Refining a minibinder against an MmcQ/YjbR family protein

The surface this binder covers is a set of beta strands and the loops beside them, where aromatic and aliphatic side chains lie among charged ones. It belongs to an MmcQ/YjbR family DNA-binding protein from Actinomycetes. The binder is a 70-residue design with three helices. Every structure and every effect described here comes from computation, not from measurement.

The target sequence is: MASPDDVRTVALGLPEVDEKPHFGMPAFRVADKGFASVTKDHRRLFLHLDVADIEAELVHGDCQRLTRGATLIGLDADLMALDAERLQRLLLAAWRHRAPKKVLGRYES

The starting binder is: MRAQLEEFEQLIREARTAEQRAELERGYAEFLREAAKIAKEGSPERRREKEEDLIWFAKLFVTAFLEANQ

Co-folded model of the target and the binder:
């Protein structure tokens, strides 16, 4: 079971990440590009992932597509359902998706 | 950008309670303030990047609002 503090700790541990709320929700950016946010009630984790990572995660059956109309915009995960390892993996995947190539190259080289 | 503005305006028109409308109006005001800041960026590419980011967070806000208010 993950908390908003767990999200903050993991996200801020990644290179070039900062926290800046938007619309009253905690939000995390890598080099000014948003990749994660938590709802005000602290229940949902929204992640900016590429389509392949979203589809792979949906196979587990405990999260859902984040959509607006017909547009897929990310993954919607229940924080209560996430253990520490899965939280770390998902936050890293979202960070990797949004990180500038220079930042990503240093991390993965 | 226009589509996201229209979504805020539609939701505000359809709001059922004063509390729901006030929350939507606060979000709309923040969206407009952030959009105005972005318009002052010097580079067209930076403006596009920041606009896409703002729109993403605005969509997150709307999604969370709708889930909470069914």
């Amino acid at each position: 079971m993950a908390s908003p503090d767990d999200v903050r700790t993991v996200a801020l541990g990644l290179p070039e990440v900062d926290e800046k709320p938007h619309f009253g929700m905690p939000a995390f950016r890598v080099a000014d590009k948003g990749f994660a946010s938590v709802t005000k009630d602290h229940r949902r984790l929204f992640l900016h992932l590429d389509v392949a990572d979203i589809e792979a995660e949906l196979v587990h059956g405990d999260c859902q597509r984040l959509t607006r109309g017909a547009t897929l915009i990310g993954l919607d995960a229940d924080l209560m359902a996430l253990d520490a390892e899965r939280l770390q993996r998902l936050l890293l995947a979202a960070w990797r998706h949004r990180a500038p190539k220079k930042v990503l190259g240093r991390y993965e080289s | 950008m226009r589509a996201q503005l229209e979504e805020f305006e539609q939701l505000i028109r359809e709001a059922r309670t004063a509390e729901q409308r006030a929350e939507l109006e606060r979000g709309y005001a923040e969206f407009l303030r952030e959009a105005a800041k972005i318009a002052k960026e010097g580079s067209p590419e930076r403006r596009r990047e920041k606009e896409e980011d703002l729109i993403w967070f605005a969509k997150l806000f709307v999604t969370a609002f709708l889930e909470a208010n069914q």

At the outset, the binder's third helix makes most of the contacts. Its Trp56, Leu60, Thr63 and Ala64 lie against the target's strands, while Leu54, Phe57, Ala58 and Phe61 join Glu30 and Phe31 of the second helix around the target's loop residue Phe23. Each trial makes one or more replacements in the incumbent, meaning the best design so far.

Trial 1 sets the T63W variant against the incumbent, and its predicted binding is judged equivalent. In the binder's third helix, Thr63 touches only the target's Leu66. Tryptophan also reaches the target's Phe46, Gln64 and Thr67 and donates a hydrogen bond to Asp76. The site has room for a large ring, but the added contacts bring no clear gain, and threonine stays.

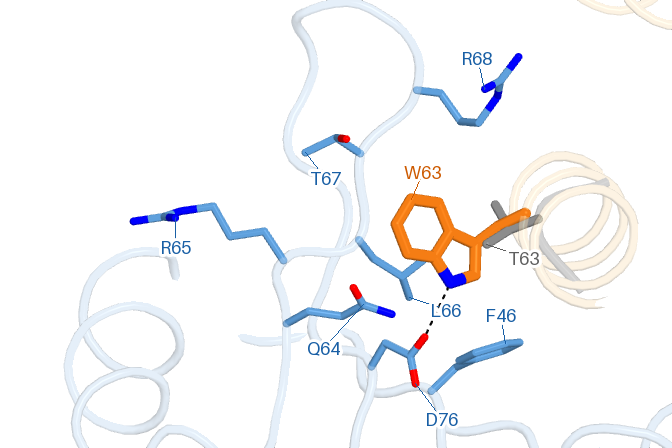
T63W is shown near the target's Phe46, Leu66 and Asp76, with the old side chain in gray, the new one in orange and target residues in blue. Throughout, dashed lines are the polar contacts of just the one model drawn; the text follows the consensus of the predictions, so the two can differ.

In trial 2, the model estimates that K59D boosts binding. The binder's Lys59, in the third helix, lies against the target's Ile73 and Arg68, placing one positive charge near another. Aspartate forms a salt bridge with Arg68 instead, and the binder's Trp56 gains side-chain contact with Ile73. Turning a likely repulsion into an attraction is the simplest explanation. K59D enters the incumbent.

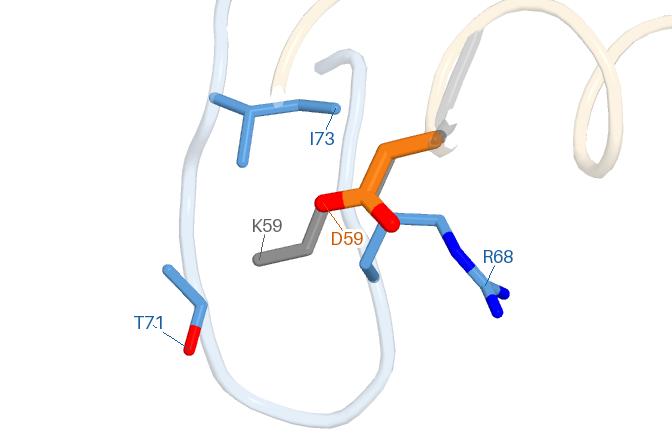
K59D is shown with the target's Arg68, Thr71 and Ile73.

Trial 3 compares R46Y with the incumbent, and the two are indistinguishable in predicted binding. Arg46, early in the binder's third helix, forms a salt bridge with the target's Asp32, whereas tyrosine makes no lasting contact. The binder's Lys50 pairs with Asp32 in this variant, which may compensate. The replacement is not kept.

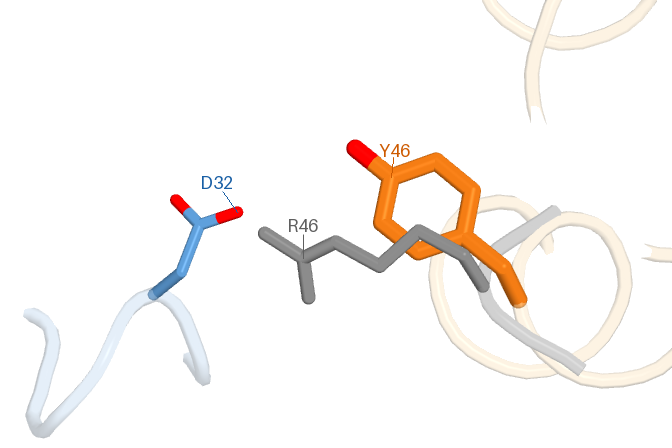
R46Y is shown with the target's Asp32.

Trial 4 combines E23K, E30Q, F31W and A58F, and predicted binding is judged worse. In the binder's second helix, Lys23 loses the salt bridge that glutamate made with the target's Lys40. Gln30 keeps a hydrogen bond to the backbone of the target's Phe23 but lets go of His22. The binder's Trp31 still rests on Phe23, while Phe58 only grazes it. The lost polar contacts are plausible causes, though none is tested alone. The set is dropped.

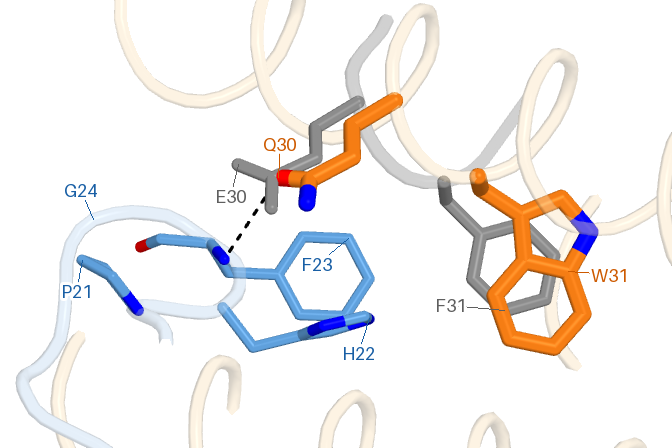
E30Q and F31W are shown beside the target's loop from Pro21 to Gly24.

In trial 5, the model estimates that W56Y greatly diminishes binding. From the binder's third helix, Trp56 spreads across the target's Gly34, Phe35, Leu47, His48 and Ile73 and makes a hydrogen bond to the Ile73 backbone. Tyrosine retains only His48. Although aromatic, it apparently can neither cover the same surface nor place a donor where the indole NH sits. Tryptophan stays.

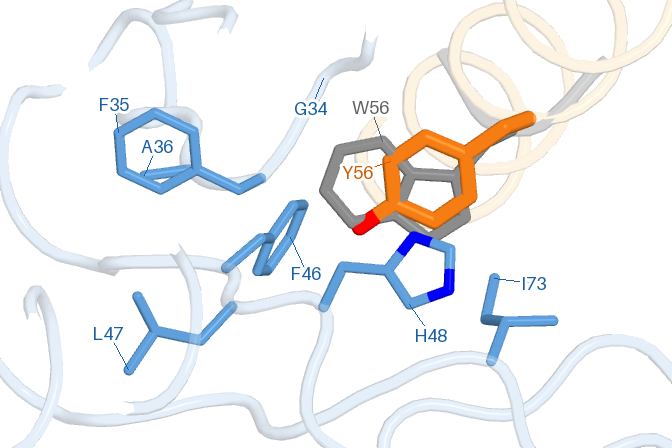
W56Y is shown with the target's Gly34, Phe35, Leu47, His48 and Ile73.

Trial 6 sets E30W, L54S, F61W and V62Q together against the incumbent, and predicted binding is far inferior. The binder's Trp30 lies on the target's His22 and Phe23 without glutamate's hydrogen bonds. Ser54 loses Phe23, Trp61 keeps it, and Gln62 trades packing against the target's Arg68 for a hydrogen bond. The binder's Phe31 and Phe57 also part from Phe23, suggesting that the enclosure around that ring has loosened. None of the four is kept.

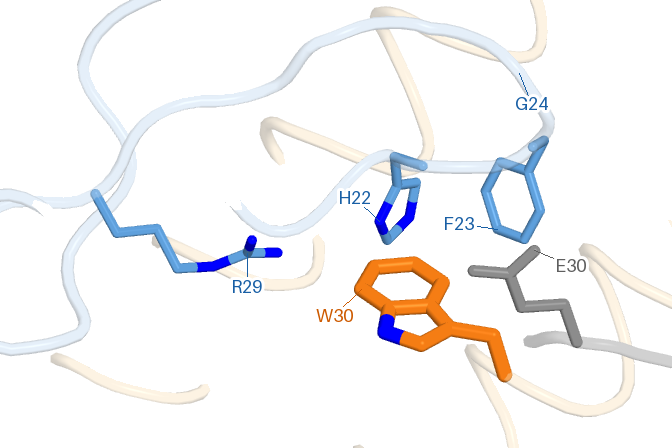
E30W is shown with the target's His22, Phe23, Gly24 and Arg29.

Trial 7 tests R46N, and its predicted binding is judged equivalent to the incumbent's. Asparagine gives up the binder's salt bridge to the target's Asp32, and nothing new forms elsewhere. Taken with R46Y, this suggests that the pair contributes little, as is common for charges exposed to water. Arginine remains.

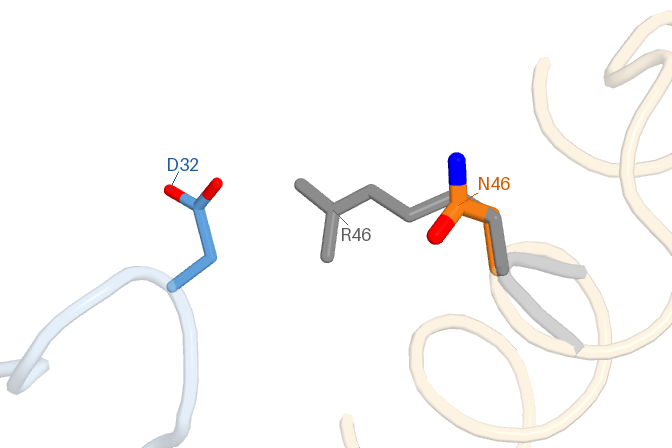
R46N is shown with the target's Asp32.

In trial 8, the model estimates that L60W weakens binding. The binder's Leu60 rests on the target's Phe46 and Leu66. Tryptophan adds the target's Ala36, Ser37, Leu47, His48 and Ile73, including a hydrogen bond to the Ile73 backbone. However, the binder's Trp56, one helical turn away, loses Gly34, Phe35 and Leu47 on the target. The two large rings seem to compete for one site, so a contact gained must be weighed against what it displaces. Leucine stays.

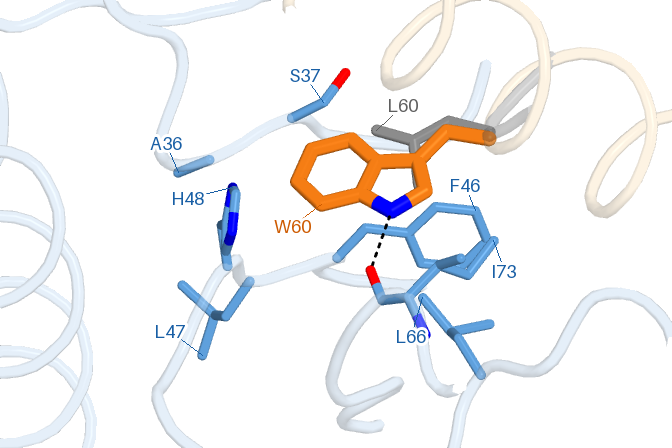
L60W is shown with the target's Ala36, Ser37, Phe46, Leu47, His48, Leu66 and Ile73.

Trial 9 sets E7D, E34D, F57L and F61L against the incumbent, and the variant is far inferior in predicted binding. Asp7, in the binder's first helix, preserves the salt bridge to the target's Arg68, but Asp34 falls short of the target's His22. Leu57 keeps only His22 from the broad patch that phenylalanine covered, while Leu61 still meets the target's Phe23. Shortening so many side chains probably thins the packing around this loop, though their shares cannot be separated. The incumbent stands.

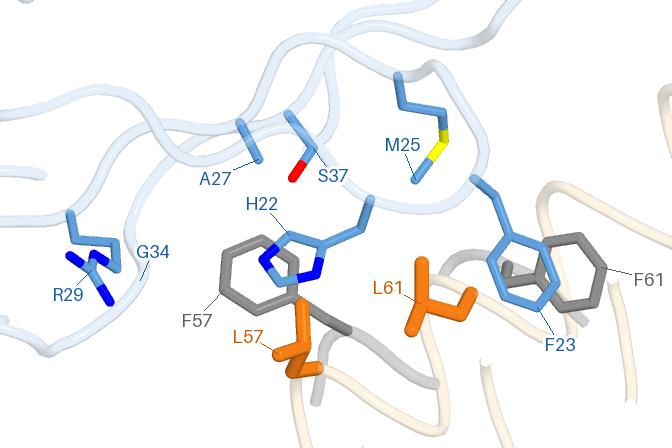
F57L and F61L are shown with the target's His22, Phe23, Met25, Ala27 and Arg29.

Trial 10 tests A58L, and predicted binding is judged worse. Alanine and leucine at this position in the binder's third helix both touch the target's Phe23, and no other contact changes. The contacts do not explain the loss, but added hydrophobic bulk is evidently not enough by itself. Leucine is not adopted.

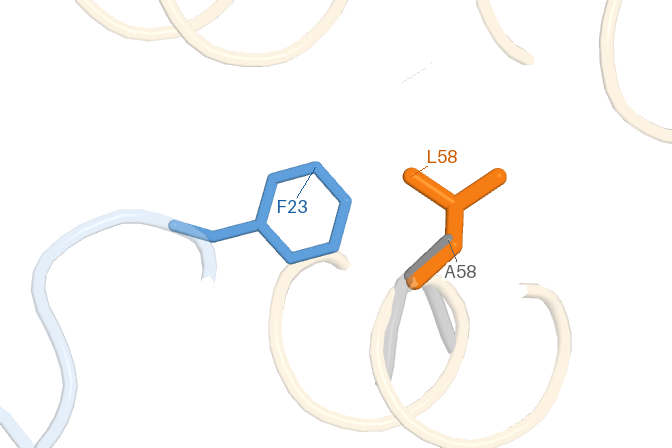
A58L is shown with the target's Phe23.

In trial 11, the model estimates that E30W, F57G, L60D and E67Y together sharply diminish binding. The binder's Trp30 again lacks glutamate's hydrogen bonds, and Gly57 keeps only a faint touch on the target's His22. Asp60 makes a hydrogen bond to the target's Ser37 but brings a charge against Met25 and Phe46. Tyr67 removes a negative charge near the target's Asp76 without finding a partner. The binder shifts on the target, perhaps because its hydrophobic face is disrupted, and the set is discarded.

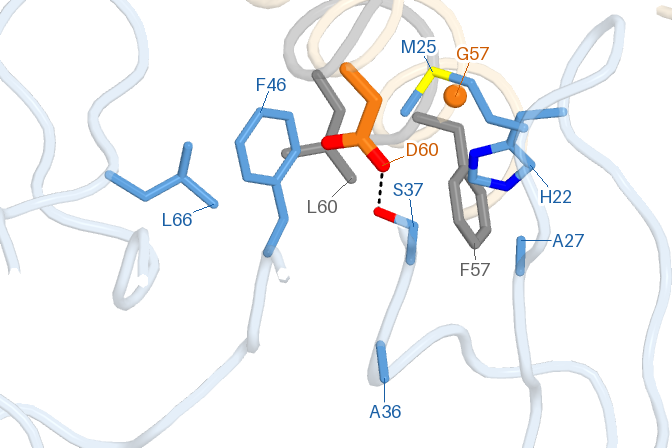
L60D and F57G are shown with the target's His22, Met25, Ser37 and Phe46.

Trial 12 compares L54V with the incumbent, and its predicted binding is inferior. Leu54, in the binder's third helix, presses against the target's Phe23, whereas valine only brushes Phe23 and His22. Valine is one carbon shorter and less favorable in helices, so reach and helix stability may both matter. Leucine stays.

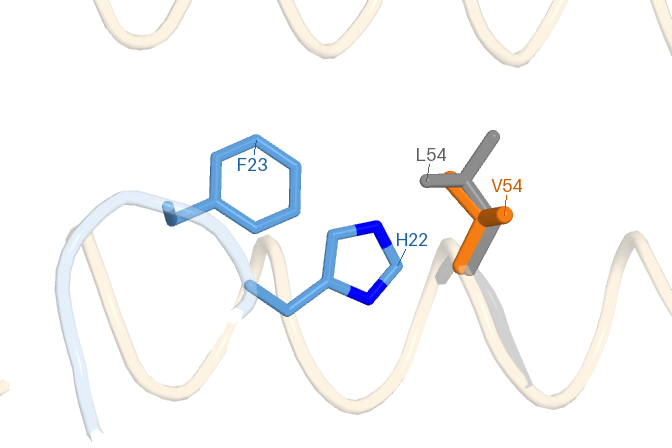
L54V is shown with the target's His22 and Phe23.

Trial 13 tests F61L alone, and predicted binding is judged worse. Both side chains reach the target's Phe23 from the binder's third helix, so no partner is lost. A flat aromatic ring may simply fit against Phe23 better than leucine does. This replacement could account for part of the loss in trial 9, and it is not kept.

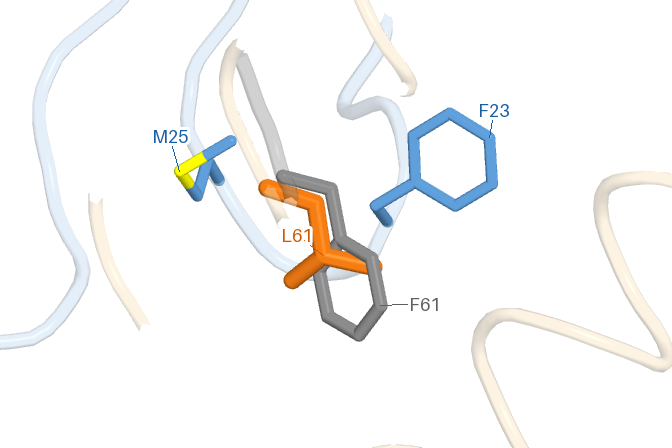
F61L is shown with the target's Phe23 and Met25.

In trial 14, the model estimates that F57H boosts binding. The binder's Phe57 touches the target's His22, Phe23, Ala27, Arg29 and Gly34, and histidine keeps just the first two. The salt bridge from the binder's Asp53 to Arg29 also disappears. These losses do not explain the gain, although a smaller, more polar ring may suit this partly polar site while still contacting Phe23. F57H joins K59D in the incumbent.

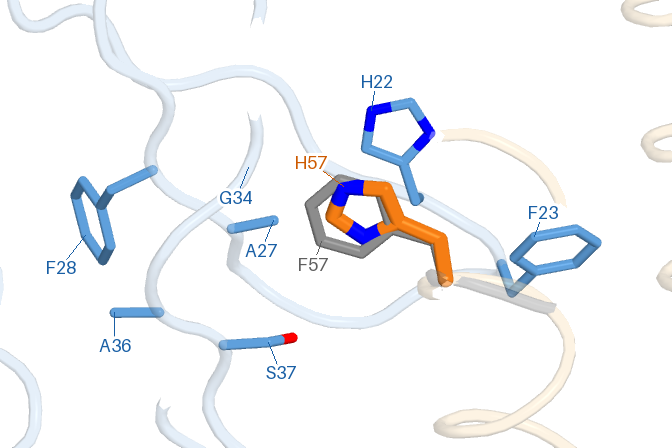
F57H is shown with the target's His22, Phe23, Ala27 and Gly34.

Trial 15 sets F8W, A58F, T63I and E67M against the incumbent, and predicted binding is superior. Trp8 reaches from the binder's first helix to rest on the target's Phe23, which phenylalanine only grazed, and Phe58 contacts that ring as alanine did. Ile63 keeps the target's Leu66 and adds Arg68. Met67 removes the negative charge near the target's Asp76 and lies along Arg44. Fuller packing and relieved repulsion may both help, but no single replacement can be credited, and A58F also appeared in the unfavorable set of trial 4. All four are carried forward.

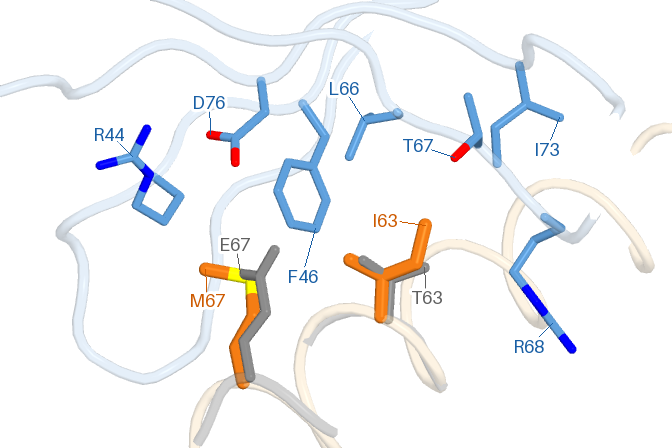
T63I and E67M are shown with the target's Arg44, Leu66, Arg68 and Asp76.

Trial 16 combines F58D, L60I, F61M and M67R, and predicted binding is judged far worse. The binder's Asp58 scarcely reaches the target's Phe23, and its Phe31 and Leu54 lose that ring too, though Met61 keeps it. Ile60 preserves contact with the target's Phe46, while Arg67 gains hydrogen bonds and a salt bridge with the target's Asp76. These gains apparently cannot offset the weakened hydrophobic cluster around Phe23. The incumbent is unchanged.

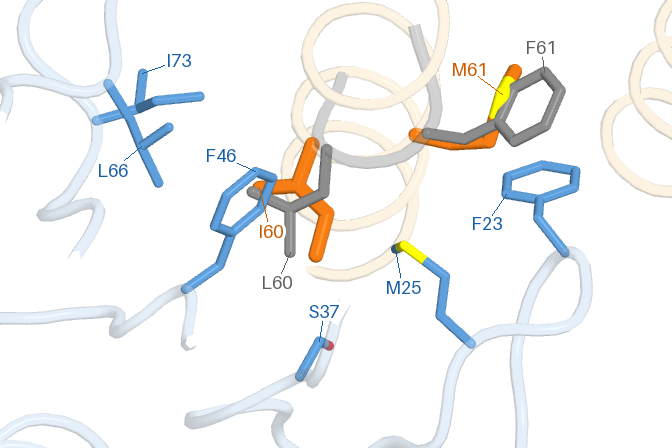
L60I and F61M are shown with the target's Phe23, Met25, Phe46 and Leu66.

In trial 17, the model estimates that E7Y, E23D, E30Q and I63A together reduce binding. The binder's Tyr7 loses the salt bridge to the target's Arg68, and Ala63 leaves Arg68 and only skims Leu66. Asp23 still pairs with the target's Lys40, and Gln30 adds a hydrogen bond to the backbone of the target's Pro21. The losses concentrate around Arg68, a plausible but unproven source of the decline. The set is dropped.

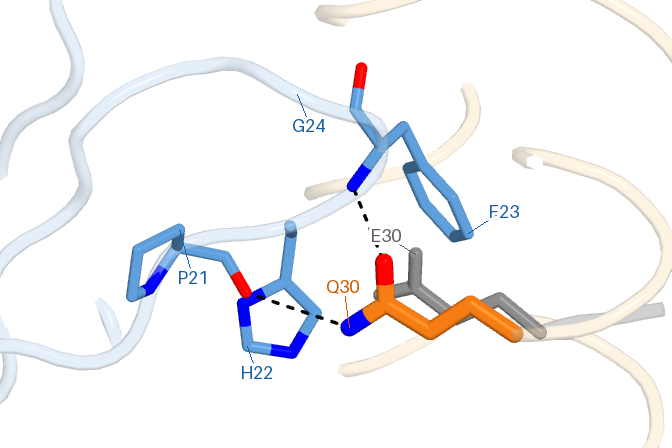
E30Q is shown with the target's Pro21, His22, Phe23 and Gly24.

Trial 18 sets E9K, L60I, F61Y and I63Y against the incumbent, and predicted binding is indistinguishable. The binder's position 9 has no stable partner either way. Ile60 adds the target's Met25 and Leu66, Tyr61 keeps the target's Phe23, and Tyr63 leaves Arg68 while making hydrogen bonds to the target's Gln64 and Asp76. The binder's Leu54, Trp56 and Met67 each lose a contact, so gains and losses may cancel. The incumbent is retained.

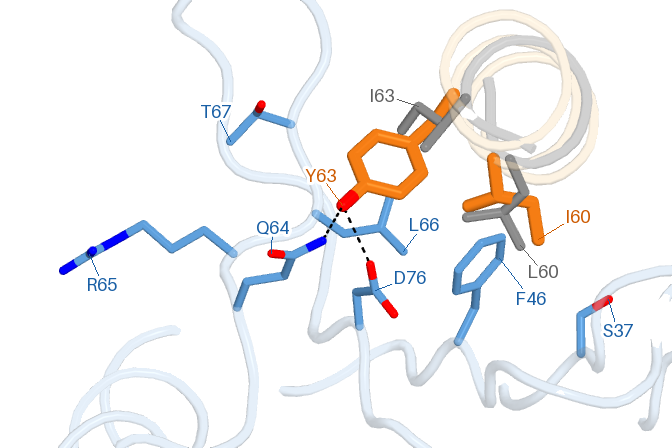
I63Y and L60I are shown with the target's Phe46, Gln64, Leu66 and Asp76.

The best design overall is the one from trial 15, carrying F8W, F57H, A58F, K59D, T63I and E67M. Its predicted binding is far better than that of the start, and its interface is modelled with confidence.

Its sequence is: MRAQLEEWEQLIREARTAEQRAELERGYAEFLREAAKIAKEGSPERRREKEEDLIWHFDLFVIAFLMANQ

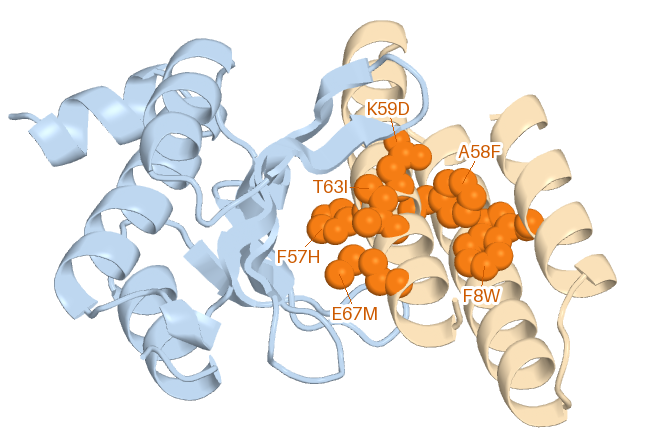
The final complex is shown with the target in pale blue, the binder in pale orange and the side chains that differ from the start as orange spheres.

For this target, the predictions favor a binder that encloses the target's Phe23 in nonpolar side chains. Leucine at binder position 54 and an aromatic ring at 61 have support from single replacements, as does histidine over phenylalanine at 57. The binder's Trp8, Phe31 and Phe58 complete the cluster and Glu30 bonds to the loop backbone, though their individual worth is untested. On the target's strands, the predictions favor tryptophan at binder position 56, with its hydrogen bond to the Ile73 backbone, and a medium-sized aliphatic residue at 60 against the target's Phe46.

Around the target's Arg68, the favored design places negative charges, the binder's Asp59 and Glu7, with Ile63 packing alongside and Met67 farther along against the target's Arg44. Binder position 63 tolerates large rings without clear benefit, and position 46 matters little. The predictions argue against lysine at 59, tyrosine at 56, a competing tryptophan at 60, leucine at 58 or 61, and a shortened side chain at 54. They also discourage adding contacts at the expense of those that hold Trp56 on the strands and keep the target's Phe23 enclosed.